# A minibinder against an SprT-like domain

The target was an SprT-like domain-containing protein from Comamonadaceae. Its site comprised an exposed strand, the loops near it and an adjacent helix.

Target sequence: MLKMRVYPEAWRGKKHLYVDVRVFRDRKAMHRDIKSGHFGPANNCHGQCSGIAHYDKRGKLTGKFAIMWLNAEDLRAKPAEIVAHESIHAAMRHMKNKSVDLSDMAGEEALCYCAGSMTQQINDRLYRAKVFA

The starting 93-residue minibinder: GLEEKYREFAREYERIKREIEENKDDPERVEELRQEAIRIIKEIMRLLSERGHEMSYSLRNRTEDLLEAFGRLVAINAPEEDKDGYTVAVNYH

Folding the sequences together gives this model.
Amino acid sequence: MLKMRVYPEAWRGKKHLYVDVRVFRDRKAMHRDIKSGHFGPANNCHGQCSGIAHYDKRGKLTGKFAIMWLNAEDLRAKPAEIVAHESIHAAMRHMKNKSVDLSDMAGEEALCYCAGSMTQQINDRLYRAKVFA
Amino acid sequence: GLEEKYREFAREYERIKREIEENKDDPERVEELRQEAIRIIKEIMRLLSERGHEMSYSLRNRTEDLLEAFGRLVAINAPEEDKDGYTVAVNYH
Repeated sequence: MLKMRVYPEAWRGKKHLYVDVRVFRDRKAMHRDIKSGHFGPANNCHGQCSGIAHYDKRGKLTGKFAIMWLNAEDLRAKPAEIVAHESIHAAMRHMKNKSVDLSDMAGEEALCYCAGSMTQQINDRLYRAKVFA
Repeated sequence: GLEEKYREFAREYERIKREIEENKDDPERVEELRQEAIRIIKEIMRLLSERGHEMSYSLRNRTEDLLEAFGRLVAINAPEEDKDGYTVAVNYH
């Protein structure tokens, strides 16, 4: 299993908020992790993103606002599609958390930058880890 | 309807929070209340997953805020050996 953090505001130099990205060898292993964490049924998905709030024992909210599940077998078949699809889910959660007005052009641009930046961060790490080799 | 389900969950949150405070010197009772809150968390997550698309923006936001309140309540009242914290989630799809 490959793990990485990707940052929706890295394009602005900020890394205090992040997505926990988990990459499994195959879809079966990915679905097992989704189920074991009680993140619902794995709806025949080739990837999944869940918006989350994680609280430590003191009741403090962490910077992790989403978990993303990917798997290498499906990524080799549809690398751009899967990563972009899940990155858009994470970016939408981020926009919602920040109360961004998506009917406003500035809000739309913020969504696009966040989704694009996270897509690039994930693909760069997958390439360096030779997931596509 | 969905507004009434939200109000029922909100009433349960206030009850459980109050009973935990009233019983904070009784670890077994606190744990029973905490497990009840976890069961309700699962019900709220299921409701959001299955019927979230039927909710107004306001109702969905309030329901998600309530889910987060429950999650925090569960995390701070965990037994001393449990250091992992607690996570609540909204699935996309």

All structures and outcomes described here came from computer prediction, and none from experiment.

The binder's terminal strand paired with the target strand running from Gln48 to Tyr55, while its third helix faced the target's Tyr55, Arg93 and Lys96. Each mutant was built from, and compared with, the best design so far, called the reference. Changes came in groups, so individual effects could only be inferred.

## The paired strands and the neighbouring helix

G85V + Y86L + T87A altered the entry to the binder's strand. Gly85 had grazed the target, Tyr86 had made backbone bonds to target His54 and Tyr55, and Thr87 had hydrogen-bonded to that histidine while resting on target Phe39 and Ile52. The mutant ranked far worse. No reliable pose emerged, perhaps because the turn needed glycine's flexibility or the strand needed the threonine hydroxyl.

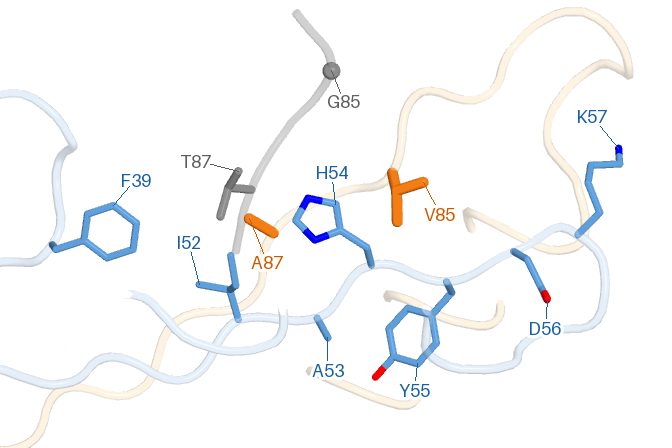
T87A and G85V near target Phe39, Ile52 and His54, with old side chains gray, new ones orange and target residues blue. Throughout, dashed lines are the polar contacts of just the one model drawn; some don't hold up in repeat predictions, and the text doesn't count them.

In N61W + K83I + T87S, the binder's helical Asn61 had only brushed target Lys96, loop residue Lys83 had lacked a steady partner, and Thr87 had sat as before. Predicted affinity was much higher, and this mutant became the reference. Trp61 lay on target Met95, Lys96 and Leu102, Ser87 kept the His54 bond, and Ile83 made no lasting contact. The binder's Tyr57 also reached target Met92, and its Asp65 paired with Lys96. Covering the greasy patch on and beside the target helix probably helped.

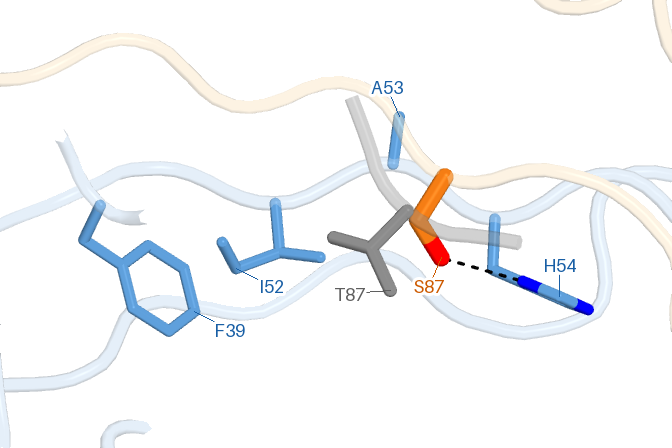
T87S beside target Phe39, Ile52, Ala53 and His54.

E81G + A89G replaced the binder's loop residue Glu81, which had no stable contact, and its strand residue Ala89, which leaned on target Phe39. Predicted binding was greatly reduced, with no dependable pose. Two added glycines may have loosened the chain too much.

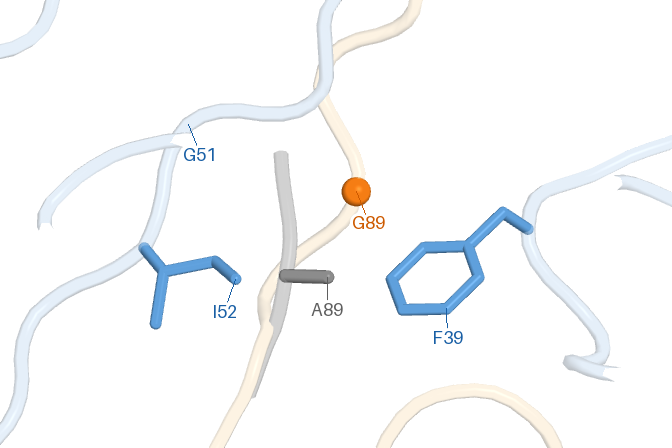
A89G near target Phe39, Gly51 and Ile52.

## The strand and the binder's tail

V88F + H93N changed the binder's Val88, backbone-paired with target Ala53, and its terminal His93, which skimmed target His85 and His89. The modelled interaction got much weaker. Phe88 added packing on target Ala53 and Tyr55, but Asn93 found no partner, and the binder's Tyr57 and Trp61 left target Met92, Met95 and Leu102. The ring may have wedged the helix away from this hydrophobic patch.

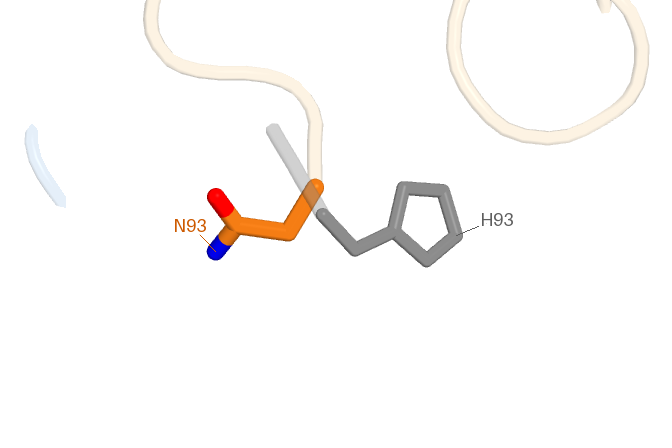
H93N, with the old binder laid onto the new pose and no target residue near enough to draw.

Y86F + H93Y varied the same lightly engaged tail along with the binder's Tyr86, backbone-bonded to target His54 and Tyr55. Predicted affinity was lower. Phe86 kept only the Tyr55 pairing, Tyr93 made no steady contact, and the hydrophobic patch was again uncovered. Why such distant changes disturbed it was unclear.

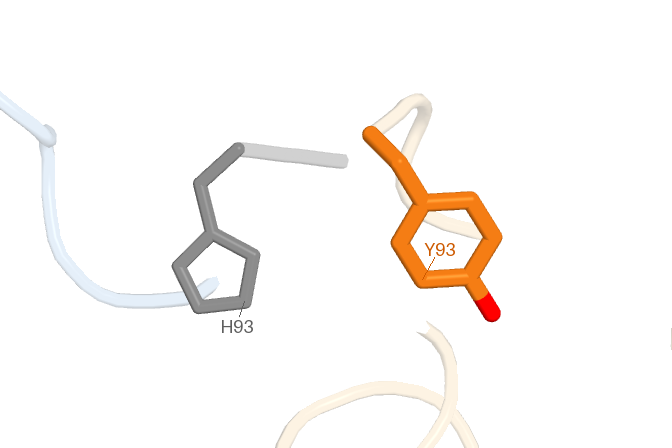
H93Y, with the old binder overlaid on the new pose and no target residue within drawing range.

S49L + S87L replaced the binder's Ser49, unengaged in the second helix, and Ser87, hydrogen-bonded to target His54. This mutant ranked much worse. Leu49 met target Gly40 and Pro41, and Leu87 lay against Ile52 and His54. That packing apparently could not repay the loss of the hydrogen bond and the hydrophobic patch.

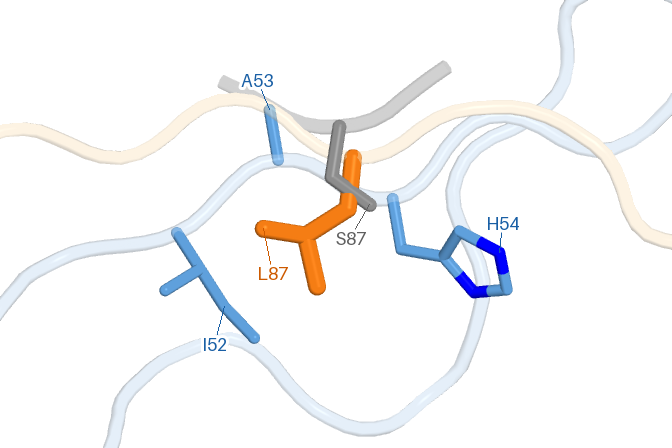
S87L beside target Ile52, Ala53 and His54.

## The helix face and the strand's far end

W61N + E68K removed the binder's Trp61 from the hydrophobic patch and reversed the charge of its Glu68, which had touched target Ala53 and Tyr55 and formed salt bridges with Lys64, Arg93 and Lys96. Predicted binding was essentially unchanged, and the reference stayed. Asn61 hardly reached the target, but Lys68 hydrogen-bonded to target Asn97, and the binder's strand gained packing on Gly51, Ile52 and His54. These gains may have offset the losses, so neither original residue was indispensable.

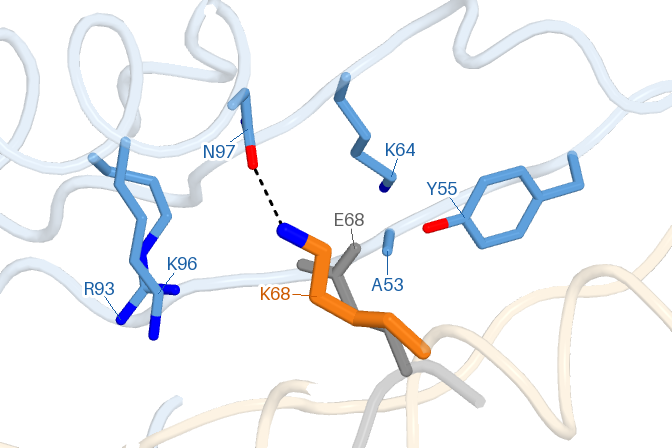
E68K among target Tyr55, Lys64, Arg93, Lys96 and Asn97.

In P79L + N91S + Y92Q, the binder's Pro79 had made a backbone bond to target Lys57, and its Asn91 had bonded to Phe39, Gln48 and Ser50. Its Tyr92 had paired with target Cys49 and packed on His89 and Arg93. Predicted affinity fell sharply. The pose shifted: Ser91 now bonded to target Gly51 and Arg93, Gln92 bonded to the Phe39 backbone, and Leu79 scarcely met Lys57. The hydrophobic patch was vacated too. The original residues had probably held the strand in register.

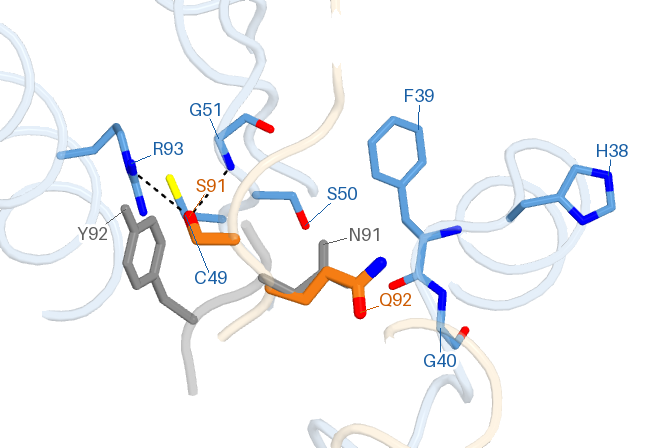
Y92Q and N91S near target Phe39, Cys49, Ser50, Gly51 and Arg93.

S49D + A89G changed the binder's unengaged Ser49 and its Ala89, which rested on target Phe39. Predicted binding was improved, making this the new reference. Asp49 had no steady partner and Gly89 touched only lightly, while the binder's Tyr92 gained packing on target Gly51. The strand may have settled closer, though the contacts explained little. Since A89G had also appeared in a much weaker-ranking mutant, its companion change evidently mattered.

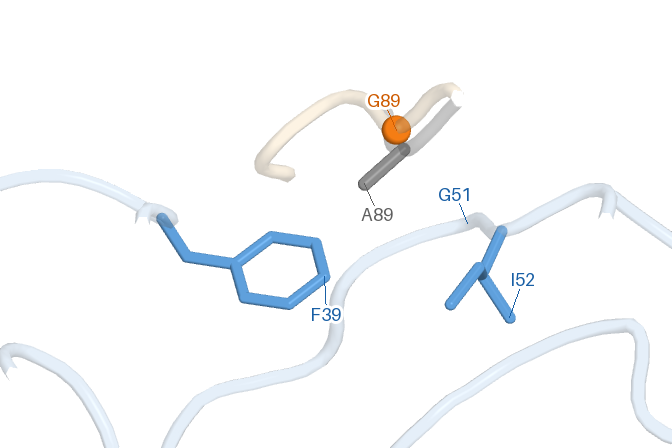
A89G alongside target Phe39, Gly51 and Ile52.

E80Y + G89Y + H93Y put tyrosines at the binder's Glu80, which grazed target Lys57, Gly89, just touching Phe39, and His93, backbone-bonded to target His89. The modelled interaction became far weaker, and no convincing pose was found. Crowding at binder position 89 was one possible cause.

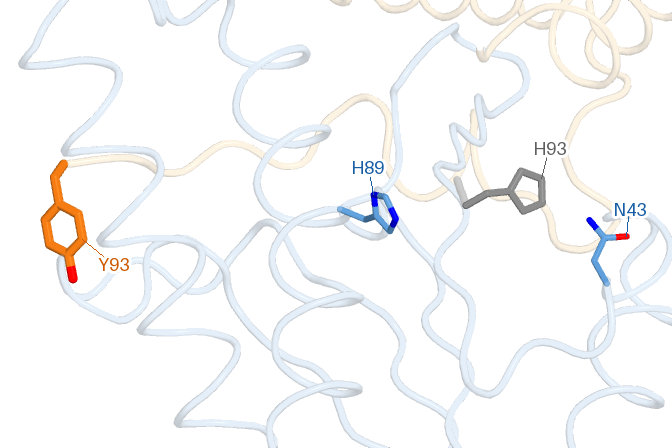
H93Y near target Asn43 and His89, with the mutant laid onto the earlier design's pose.

## Around the target's His54 and Tyr55

A78L + Y86W enlarged the binder's Ala78 and Tyr86, whose backbones bonded to target Lys57 and Tyr55, respectively. The design ranked far worse. Trp86 kept its pairing, while Leu78 traded its bond for packing, and the binder's Glu80 and Asp82 bonded to Lys57 instead. The loop seemed to have rearranged, but the contacts did not explain so large a drop.

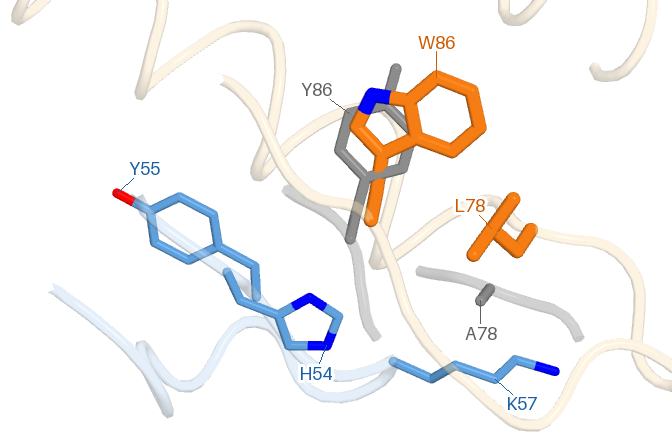
Y86W and A78L beside target His54, Tyr55 and Lys57.

A75D + S87V altered the binder's Ala75, packed on target Tyr55, and Ser87, bonded to His54. Predicted affinity was far lower, and no pose could be trusted. Burying a charge against an aromatic ring was probably costly, and valine offered no hydroxyl.

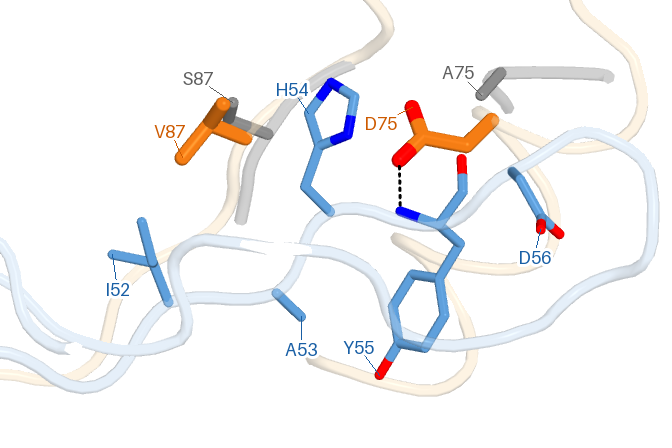
S87V and A75D near target Ile52, His54 and Tyr55.

E68F + G89H placed rings at the binder's Glu68, salt-bridged to target Arg93 and Lys96, and at Gly89, barely against Phe39. Predicted binding was strongly reduced. Phe68 packed on target Ile52, Ala53 and Arg93, and the new histidine on Phe39 and Ile52. Both salt bridges and the hydrophobic patch were lost, suggesting that the extra bulk displaced the helix.

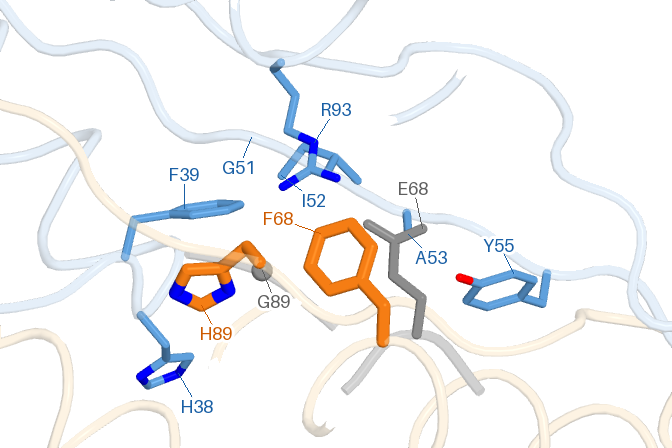
E68F and G89H among target Phe39, Ile52, Ala53, Tyr55 and Arg93.

Y86A + H93Q changed the binder's Tyr86 and His93, whose backbones held target Tyr55 and His89, respectively. It ranked much worse. Both bonds survived and others formed, although the binder's Trp61 slipped off target Met95. The tyrosine may have supported the binder's own structure, a role that interface contacts would not reveal.

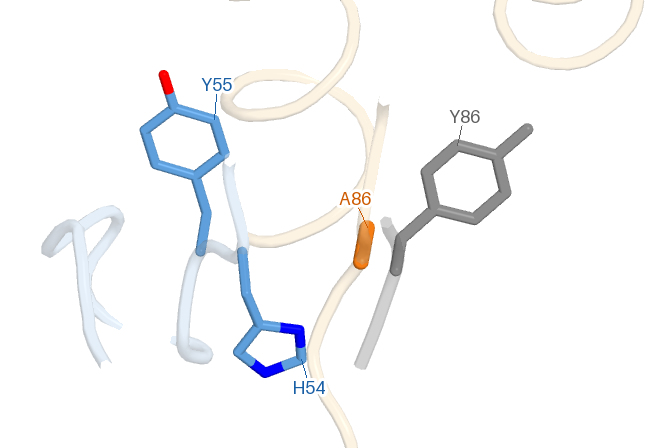
Y86A beside target His54 and Tyr55.

E64Q + Y86K neutralized the binder's Glu64, which bridged to target Arg93 and lay on Lys96, and replaced Tyr86, paired with Tyr55. The modelled interaction weakened greatly, leaving no credible pose. Making the binder more positive likely suited this basic surface poorly.

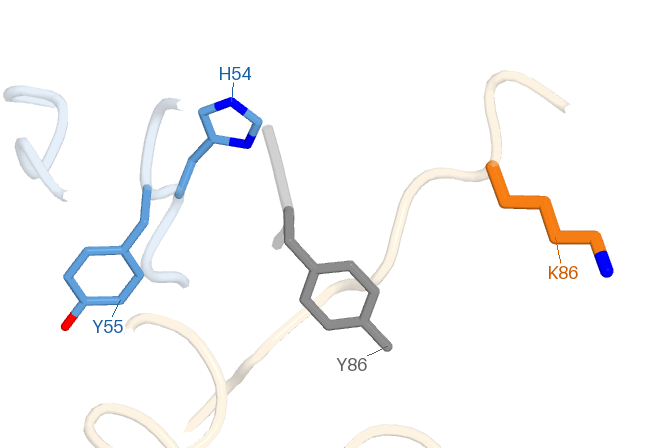
Y86K near target His54 and Tyr55, with the mutant laid onto the earlier design's pose.

## The basic ridge and the flanking contacts

In Y57S + P79W + V90Y, the binder's Tyr57 had covered target Met92, Pro79 had bonded to Lys57, and Val90 had paired with Gly51. Predicted affinity dropped steeply. Ser57 lost contact and Trp79 barely reached the target. Tyr90 engaged target Arg93, possibly competing with the binder's Glu64, which switched its salt bridge to Lys96.

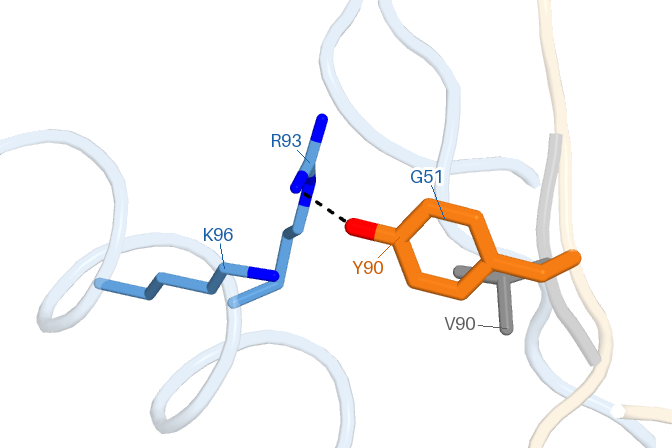
V90Y near target Gly51, Arg93 and Lys96.

E68P + G85Y + S87G replaced the binder's salt-bridging Glu68, its Gly85 at the edge of the target strand, and its His54-bonded Ser87. The mutant ranked far worse, without a reliable pose. Proline probably disrupted the helix, and the other changes may have unsettled the strand entry.

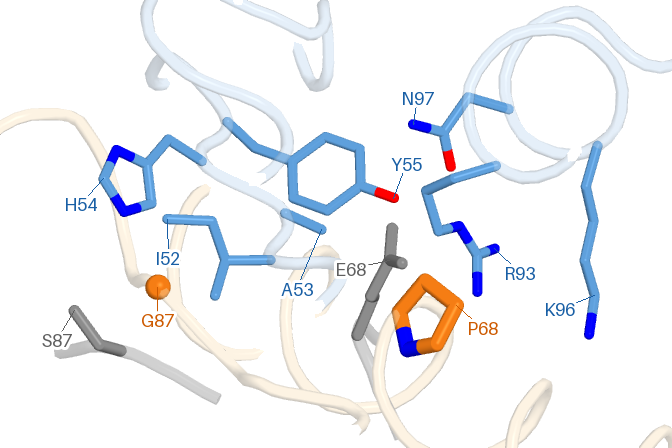
E68P and S87G near target His54, Tyr55, Arg93 and Lys96.

E68A + Y86F trimmed the binder's Glu68, which spanned target Ala53, Tyr55, Arg93 and Lys96, and its Tyr86, paired with Tyr55. Predicted binding was much reduced. Phe86 kept the pairing, but Ala68 only brushed Tyr55 and the hydrophobic patch was uncovered. Unlike the earlier lysine, alanine could offer no substitute polar contact.

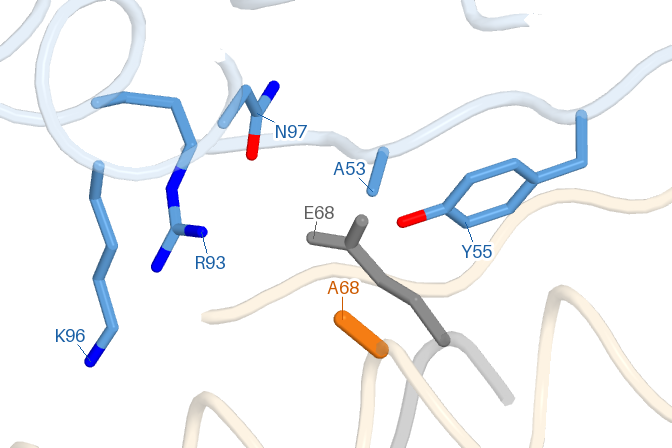
E68A among target Ala53, Tyr55, Arg93 and Lys96.

W61N + G85V + N91F changed the binder's Trp61 on the hydrophobic patch, Gly85 at the strand entry, and Asn91, bonded to target Phe39, Gln48 and Ser50. The modelled interaction was far weaker, with no trustworthy pose. Because W61N had been tolerated alongside E68K, the lost glycine or asparagine bonds were the likelier causes.

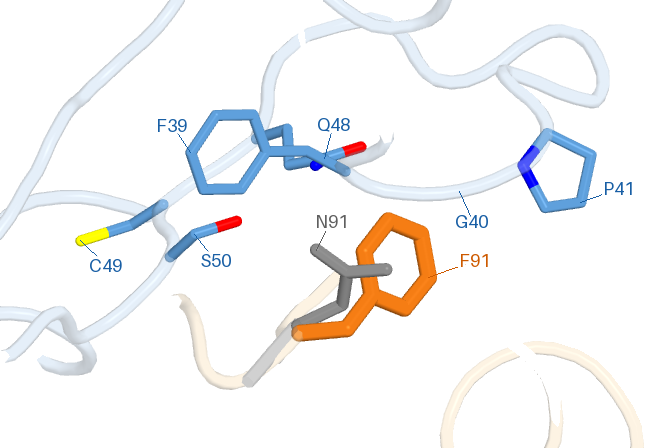
N91F near target Phe39, Gln48 and Ser50.

## The interface as a whole

The best design carried S49D + N61W + K83I + T87S + A89G. It ranked far better than the start, and its interface was predicted with confidence.

Its sequence: GLEEKYREFAREYERIKREIEENKDDPERVEELRQEAIRIIKEIMRLLDERGHEMSYSLRWRTEDLLEAFGRLVAINAPEEDIDGYSVGVNYH

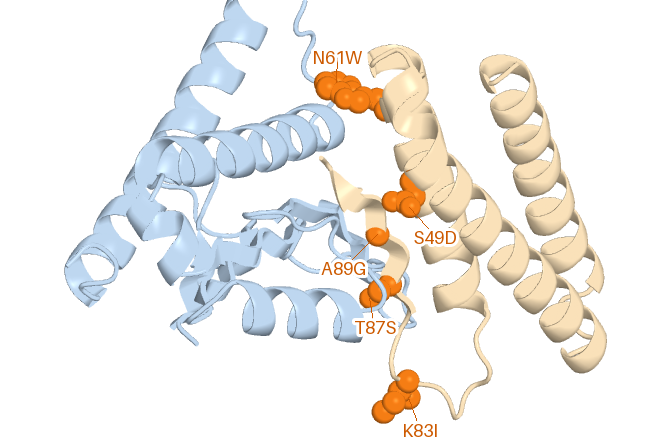
The final complex, with the target pale blue, the binder pale orange and side chains differing from the start as orange spheres.

The predictions favored a binder strand paired through positions 86, 88, 90 and 92 with target Tyr55, Ala53, Gly51 and Cys49. Along it, they preferred glycine at 85, tyrosines at 86 and 92, a small hydroxyl at 87 for target His54, very little bulk at 89, and asparagine at 91 for target Gln48 and Ser50.

On the binder's helix, they favored aromatics at 57 and 61 over target Met92, Met95 and Leu102, and acids at 64, 65 and 68 facing Arg93 and Lys96, although Asn61 with Lys68 ranked about as well. The binder's Arg72 and small Ala75 packed on target Tyr55, while the backbone at 78 and 79 held Lys57. Mutants with larger side chains at strand positions 87 to 90, charge at 75, proline in the helix or a replacement for Gly85 all fared poorly, and new local packing did not rescue those that pulled the helix off the hydrophobic patch.